The target was a DUF2087 domain-containing protein from Streptomyces.

Target sequence, possibly a single domain of the protein: MLWRFSEGEGEMTEKPLTHKQALAAVIQALGGTWDTERAVLALRVAGYRPADDEAAGKEARRNLRELAQDGVIVRPDPDQAVYRPA

Starting nanobody, numbered sequentially along the chain: QVQLQESGGGLVQPGGSLRLSCIASGRGFSRYAVGWFRQVPGKERTFVSGIPASDDSAYYVNSVKGRFTISRDRAKNTVYLQMNSLKPEDTAVYYCAAFRIQLLLVYWGQGTQVTVSS

Predicted starting complex, target first:
């Protein structure tokens, strides 16, 4: 963990993100259409290492559902587990 | 800030190979995760492969596993995508991107065209 800036008015601080926060940040930065596979890959490239592929998939699905519950992303077709930024 | 330049695209026959390079200028490139993306006209830009900031673990979409290899040369501030066994469906503009998601920073290259003619 590395500090570069302290939060003043409108300034950012650098600190570790949870898996959910990291996924939200990547979705915001990249936009587009998201499913479980894309979320797993995004978290792995961000440096998050679940114990195995099954754990990675479960974590990604949970994080996507929670972000949708929070209103950060939407699920346009209820019959597909595919999400977009809100 | 980081500036990225892709190179190595071109026209190849199916089954051929190309090696893409993503060369970074600017400070702190070693602290960025790097991804390769591709885009066909009228479609969203889609993830192909990526490598995290902290190590050289390589990740791929299923459609390119076993055919594409991502690697990083930290001394040269360069990320490569070796593309083997190319197929017509690999035809796209390929972009590299550098990420520091804790800061919501993404930098994109200008893209390089890959065309696999049948």
């Amino acid at each position: 963990m590395l500090w570069r800036f302290s939060e003043g008015e409108g300034e950012m601080t650098e600190k570790p993100l949870t898996h959910k926060q990291a996924l939200a940040a990547v979705i915001q930065a990249l936009g587009g259409t998201w499913d479980t596979e894309r979320a797993v890959l995004a978290l792995r490239v961000a440096g998050y290492r679940p114990a195995d592929d099954e754990a990675a998939g479960k974590e990604a699905r949970r994080n996507l559902r929670e972000l949708a519950q929070d209103g950060v992303i939407v699920r346009p077709d209820p019959d597909q587990a595919v999400y977009r930024p809100a | 800030q980081v500036q990225l330049q892709e190179s190595g695209g071109g026209l190849v026959q199916p089954g051929g190979s190309l090696r893409l390079s993503c060369i970074a200028s600017g400070r702190g490139f070693s602290r960025y995760a790097v991804g390769w993306f591709r885009q066909v006209p009228g479609k969203e830009r889609t993830f192909v492969s990526g490598i995290p900031a902290s190590d050289d673990s390589a990740y791929y979409v299923n459609s390119v596993k076993g055919r594409f290899t991502i690697s990083r040369d930290r001394a040269k501030n360069t990320v490569y995508l070796q593309m083997n066994s190319l197929k017509p469906e690999d035809t796209a503009v390929y972009y590299c991107a550098a990420f520091r998601i804790q800061l919501l920073l993404v930098y994109w290259g200008q893209g390089t065209q890959v065309t696999v003619s049948s």

All structures and outcomes described here were computed rather than measured, each effect resting on a prediction of how well the two proteins fit together.

Round 1 introduced p.Ala33Pro into the binder's CDR1, and the modelled interaction became much weaker. Proline lay against target Val45 as alanine had, but elsewhere binder Glu44 lost contact with target Gly32, and the backbone of binder Asn62 lost its hydrogen bond to target Glu37. The rigid ring may have distorted the binder enough to disturb these framework contacts. The starting design remained the reference.

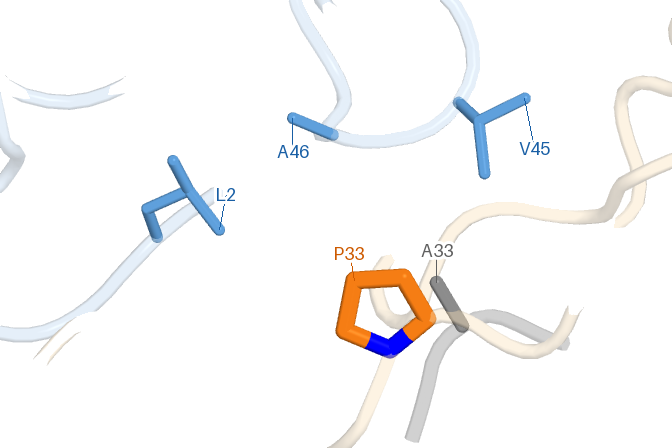
The p.Ala33Pro swap near target Val45 and Ala46, with the old side chain gray, the new one orange and target residues blue. Each close-up shows one of several predicted models, with close polar atoms joined by dashes; the text counts only contacts that most of the models share.

In round 2, p.Phe99Met in CDR3 strengthened the predicted interaction. Phenylalanine had rested against target Leu30, whereas methionine only grazed Leu30 and Val45, so the contacts did not explain the gain. A flexible nonpolar chain may have fitted between these helical residues more easily than a rigid ring. This variant became the reference.

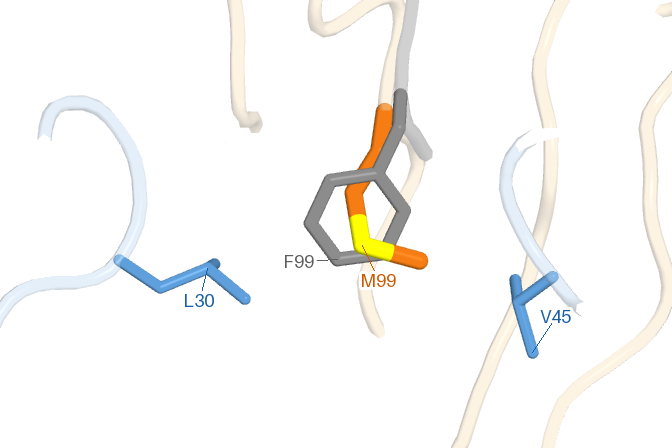
The p.Phe99Met swap beside target Leu30 and Val45.

Round 3 tested p.Gln102Lys, also in CDR3, with no appreciable change in the prediction. Lysine kept glutamine's contact with target Leu17 and added a hydrogen bond to the backbone of Lys15 in the same loop, while binder Met99 settled against target Val26 and Leu30. The extra contacts brought no net benefit, and Gln102 stayed.

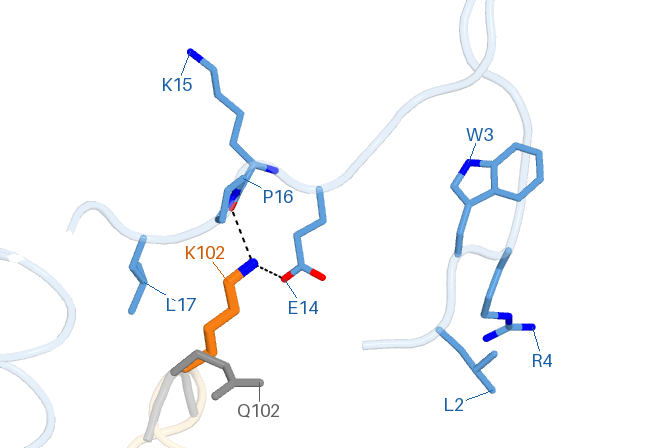
The p.Gln102Lys swap with target Glu14, Lys15, Pro16 and Leu17.

The CDR3 swap of round 4, p.Ile101Gly, was expected to hurt severely. Isoleucine had occupied a nonpolar patch formed by target Ala22, Val26 and Ala46, and with glycine the binder could no longer be placed reliably. Removing the side chain probably took away a hydrophobic anchor and loosened the loop. Ile101 was retained.

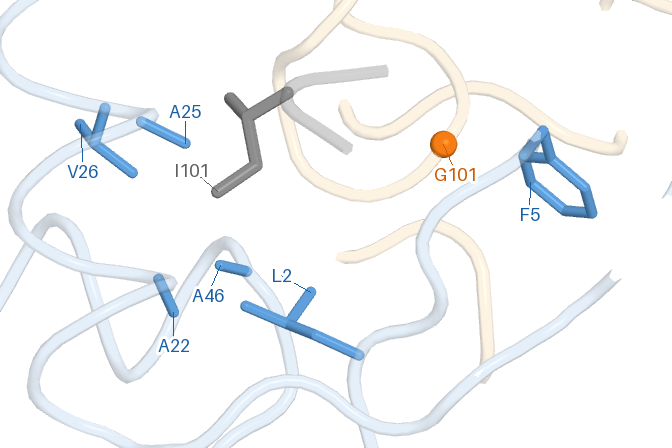
The p.Ile101Gly variant laid onto the earlier pose, near target Ala22, Val26 and Ala46.

With p.Gln102Glu in round 5, the modelled interaction was essentially unchanged. Glutamate still touched target Leu17 and formed a hydrogen bond to target Tyr48. Since neither a positive nor a negative side chain had mattered, charge seemed unimportant here, and the reference kept glutamine.

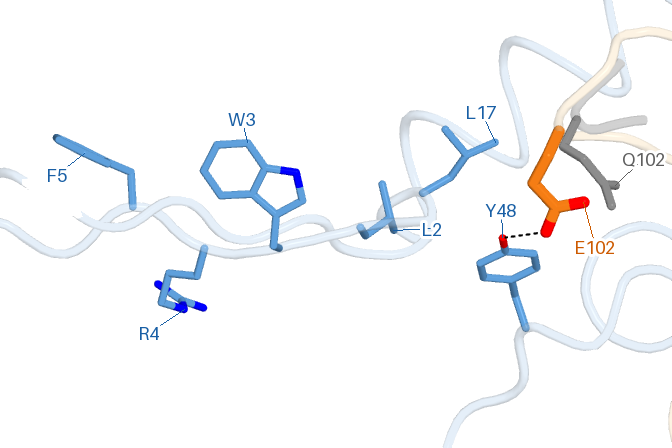
The p.Gln102Glu swap with target Leu17 and Tyr48.

Round 6 placed p.Ser57Arg in CDR2, and the prediction hardly moved. Serine had only brushed target Arg49; arginine lay against it, bringing like charges together. Added contact and repulsion may have offset each other. The swap was not kept.

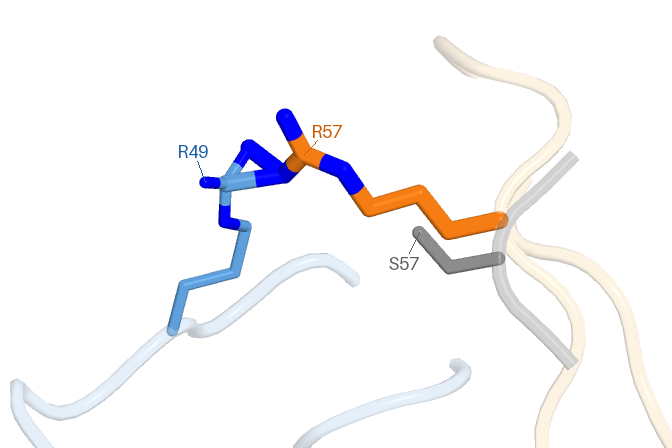
The p.Ser57Arg swap next to target Arg49.

Round 7 combined p.Arg31Leu, p.Met99Phe and p.Leu104Gly, and the modelled interaction weakened. Binder position 31 in CDR1 made no lasting contact with either side chain, and Phe99 returned to target Leu30. In CDR3, Gly104 gave up leucine's contacts with target Ala25 and Gln28, and binder Val106 lost target Leu30. Undoing the round 2 swap and uncovering part of the helix were both plausible costs, but they could not be separated. The reference stood.

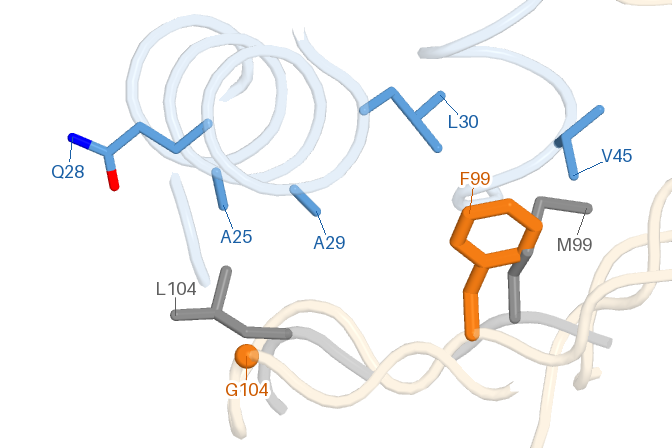
The p.Leu104Gly and p.Met99Phe swaps with target Ala25, Gln28, Leu30 and Val45.

In round 8, p.Ala33Trp made the predicted interaction far weaker and was discarded. Alanine had made only glancing contact with target Val45, and tryptophan left the binder without a dependable pose. Taken with round 1, this suggested a confined site that accepted neither bulk nor a constrained backbone.

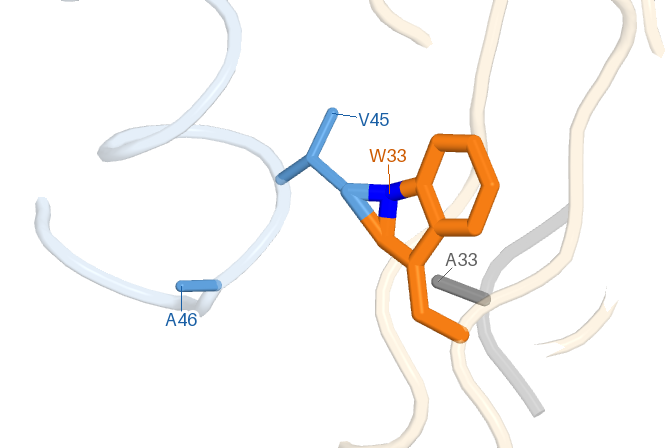
The p.Ala33Trp swap near target Val45 and Ala46.

Round 9 made the CDR2 swap p.Gly50Pro, which was expected to help. Glycine had scarcely reached target Val45, whereas the proline ring sat against both Leu41 and Val45, probably filling a gap over the nonpolar face of that helix. In the framework, binder Glu44 gained a salt bridge to target Arg38, and Phe47 gained contacts with target Leu30 and Arg38. Although binder Pro52 and Tyr59 lost touch with Val45, this design became the reference.

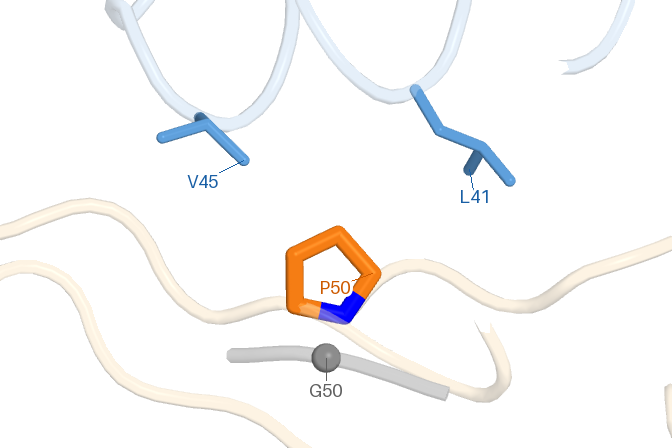
The p.Gly50Pro swap beside target Leu41 and Val45.

The swap in round 10, p.Leu104Ala, left the modelled interaction about level. Alanine reached target Ala25 and Gln28 just as leucine had, so the longer side chain appeared dispensable. Among other rearrangements, binder Met99 exchanged target Val45 for Val26 and Leu30. The reference was unchanged.

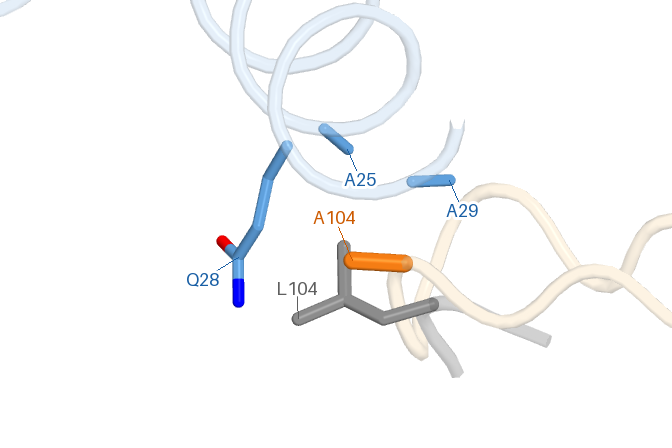
The p.Leu104Ala swap with target Ala25, Gln28 and Ala29.

Round 11 brought together p.Asp55Glu, p.Tyr59Phe and p.Leu104Phe, giving a weaker predicted interaction. In CDR2, Glu55 preserved the salt bridge to target Arg49, while Phe59 stayed against target Arg44 but lacked the hydroxyl that had hydrogen-bonded to Arg49. Phe104 still met target Ala25 and Gln28. The lost bond was the most visible difference, but no single swap could be blamed, and none was kept.

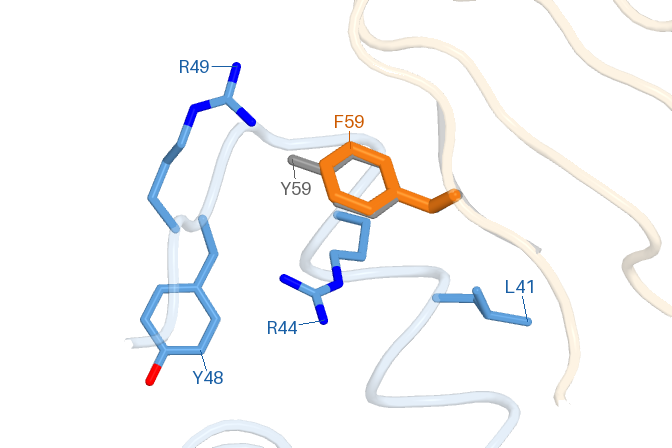
The p.Tyr59Phe swap with target Leu41, Arg44 and Arg49.

In round 12, p.Leu104Asn was expected neither to help nor to hurt. Asparagine only skimmed target Ala25 and Gln28, where leucine had made firm contact, again suggesting that the interface depended little on a large hydrophobic group here. Leucine stayed in the reference.

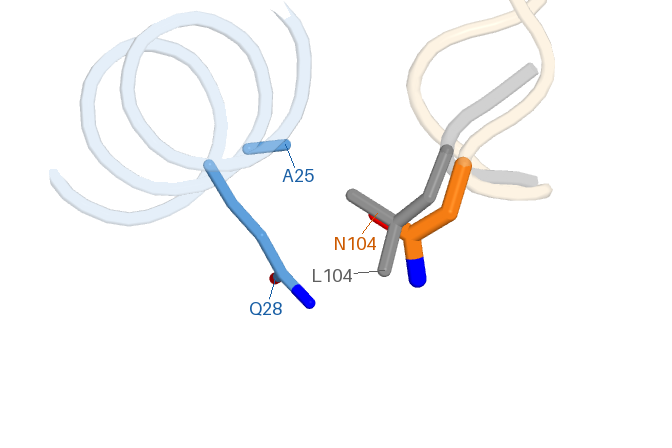
The p.Leu104Asn swap near target Ala25 and Gln28.

Round 13 applied p.Asp55Asn, p.Tyr59Ile and p.Gln102Asn, and the modelled interaction weakened sharply. Uncharged Asn55 lost the salt bridge to target Arg49, and Ile59 touched target Arg44 and Val45 but could not hydrogen-bond to Arg49. The shorter Asn102 kept target Leu17 while losing the contact with Glu14 and the bond to the Lys15 backbone that glutamine made in this reference. Binder Pro50 also slipped off target Leu41. Leaving Arg49 without its polar partners may have contributed, though that effect was not isolated. The set was dropped.

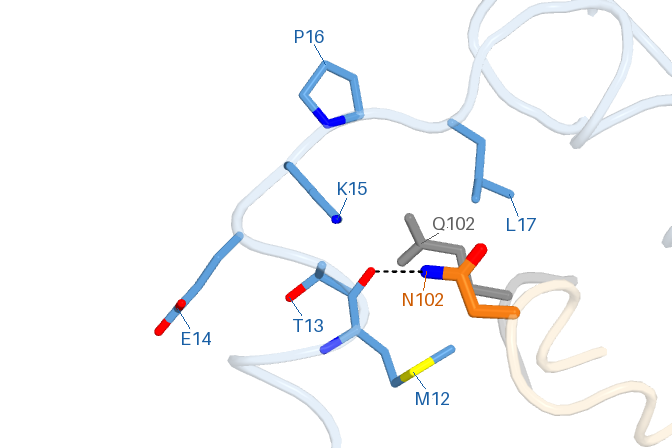
The p.Gln102Asn swap with target Glu14, Lys15 and Leu17.

Round 14 tested p.Tyr59Phe alone, and the predicted interaction held steady. The hydrogen bond to target Arg49 disappeared, but the ring lay against target Val40 and Leu41 as well as Arg44. The hydroxyl thus seemed expendable, so the loss in round 11 more probably involved Glu55, Phe104 or the combination. Tyr59 was retained.

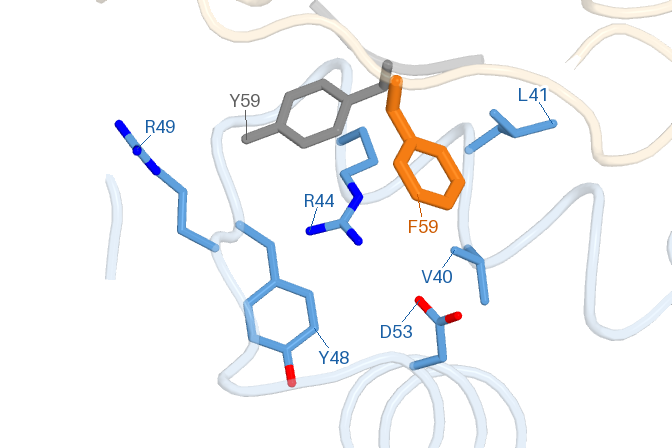
The p.Tyr59Phe swap with target Val40, Leu41, Arg44 and Arg49.

In round 15, p.Ala33Ser, p.Ile101Val and p.Leu104Ala together made the modelled interaction stronger. Ser33 sat closer against target Val45 than alanine had and hydrogen-bonded to its backbone, adding a polar group with little bulk. Val101 nestled among target Ala22, Val26, Val45 and Ala46, where isoleucine in the reference had reached only Val26. Ala104 kept target Ala25 and Gln28, while binder Met99 moved onto target Val26 and Leu30, and Val106 gained target Ala29. Because Ala104 had been neutral alone, the gain probably involved Ser33, Val101 or both. All three swaps entered the reference.

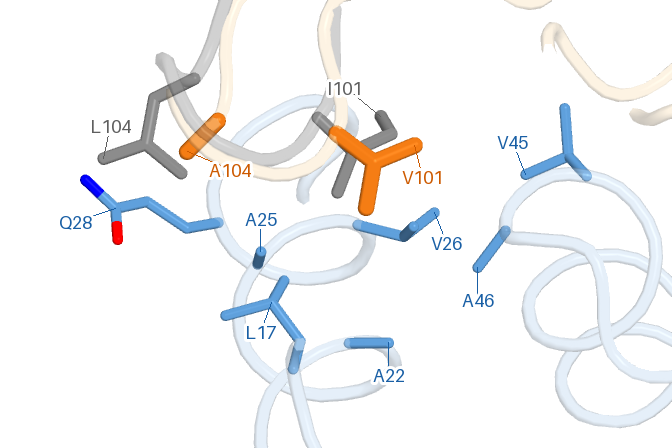
The p.Ile101Val and p.Leu104Ala swaps with target Ala22, Ala25, Val26, Gln28, Val45 and Ala46.

Round 16 repeated p.Tyr59Phe on this background, with no real change in the prediction. Tyrosine here touched target Leu41 and Arg44 without bonding to Arg49, and phenylalanine kept those contacts and added Val40. The ring again appeared to matter more than the hydroxyl, and the reference kept tyrosine.

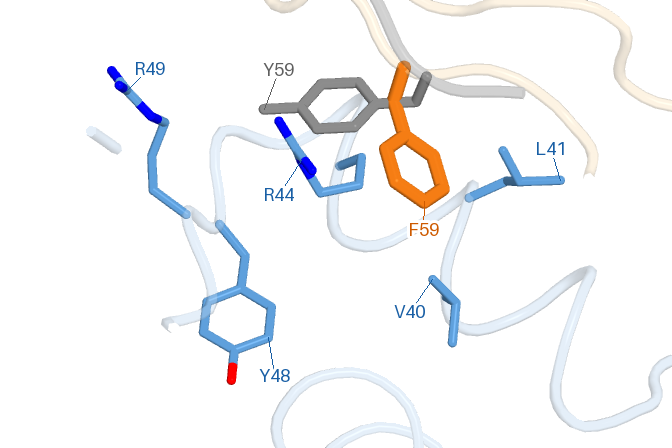
The p.Tyr59Phe swap beside target Val40, Leu41 and Arg44.

The swaps of round 17, p.Pro50Gly, p.Val101Ile and p.Ala104Gly, were expected to hurt as a group. Gly50 lost target Leu41 and only grazed Val45, Ile101 reached just Val26, and Gly104 had no stable contact. The binder shifted on the target, its Glu44 losing the salt bridge to target Arg38 and its Phe47 leaving target Leu30. This largely mirrored round 9 and was consistent with Pro50 supporting the framework contacts, although the other swaps may have contributed. The reference was retained.

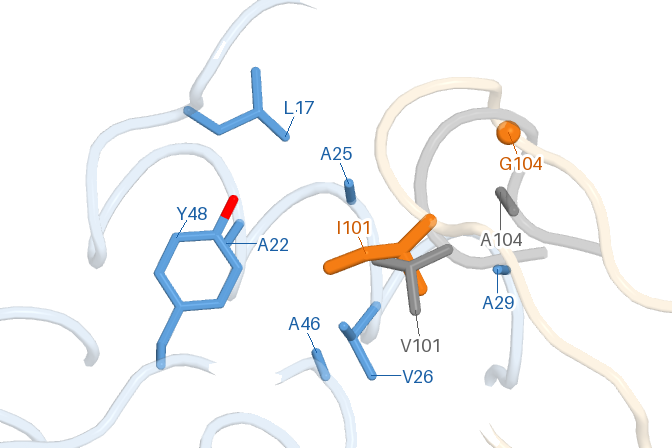
The p.Val101Ile and p.Ala104Gly swaps with target Ala22, Ala25, Val26 and Ala46.

Round 18 combined p.Pro52Ala, p.Met99Leu and p.Ala104Leu, and the predicted interaction became much weaker. In CDR2, Ala52 lost proline's contact with target Gly47 and only brushed Arg44, Val45 and Arg49. Leu99 kept target Leu30 but not Val26, and Leu104 touched target Trp3 and Ala25 in place of Ala25 and Gln28. Binder Ser33 also lost its hold on target Val45, including the hydrogen bond. Leu104 had been tolerated earlier, which cast more suspicion on Ala52 and Leu99, though neither was tested alone. None was carried forward.

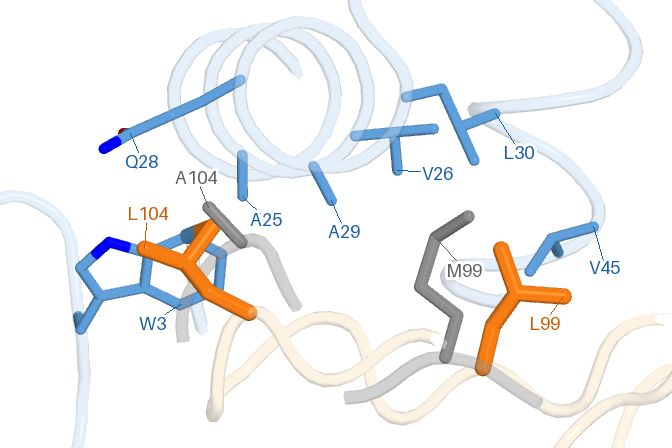
The p.Ala104Leu and p.Met99Leu swaps with target Trp3, Ala25, Val26 and Leu30.

The best design overall was the reference from round 15, carrying p.Ala33Ser, p.Gly50Pro, p.Phe99Met, p.Ile101Val and p.Leu104Ala. Its interface was modelled with confidence, and its predicted interaction was far stronger than that of the starting nanobody.

Final sequence: QVQLQESGGGLVQPGGSLRLSCIASGRGFSRYSVGWFRQVPGKERTFVSPIPASDDSAYYVNSVKGRFTISRDRAKNTVYLQMNSLKPEDTAVYYCAAMRVQLALVYWGQGTQVTVSS

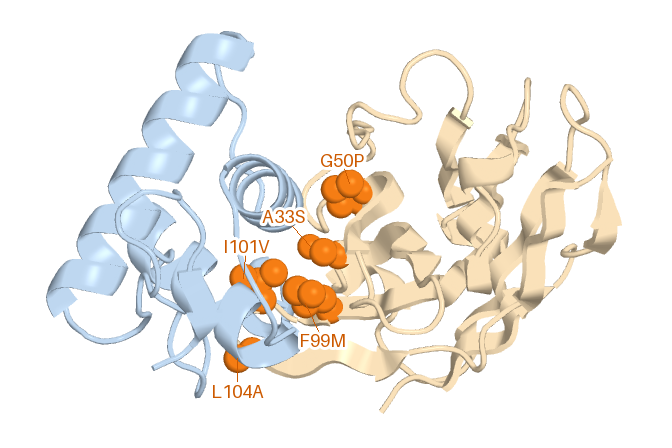
The whole final complex, with the target pale blue, the binder pale orange and side chains that differ from the start as orange spheres.

The predictions favored a binder that covered the target's nonpolar helical surface, from Ala22 to Leu30 and from Leu41 to Ala46, with closely fitting side chains of modest size. On the binder, that meant a branched hydrophobic residue such as valine at 101, flexible methionine at 99, proline at 50 and a small residue such as serine at 33, able to reach the backbone of target Val45. Binder Phe37, Phe47, Val106 and Trp108 surrounded target Leu30, while Pro52 and an aromatic ring at 59 extended the cover. Around this core, the favored design paired binder Asp55 with target Arg49, Glu44 with target Thr33 and Arg38, and Asn62 with target Glu37.

Binder positions 57, 102 and 104 accepted some variety with little predicted effect. The clearest things to avoid were proline or tryptophan at 33 and glycine at 101, while glycine at 50 and phenylalanine at 99 were less favored than their replacements. Glycine at 104, leucine at 99 and the loss of Pro52 or Asp55 also warranted caution, although they appeared only in combinations that weakened the modelled interaction.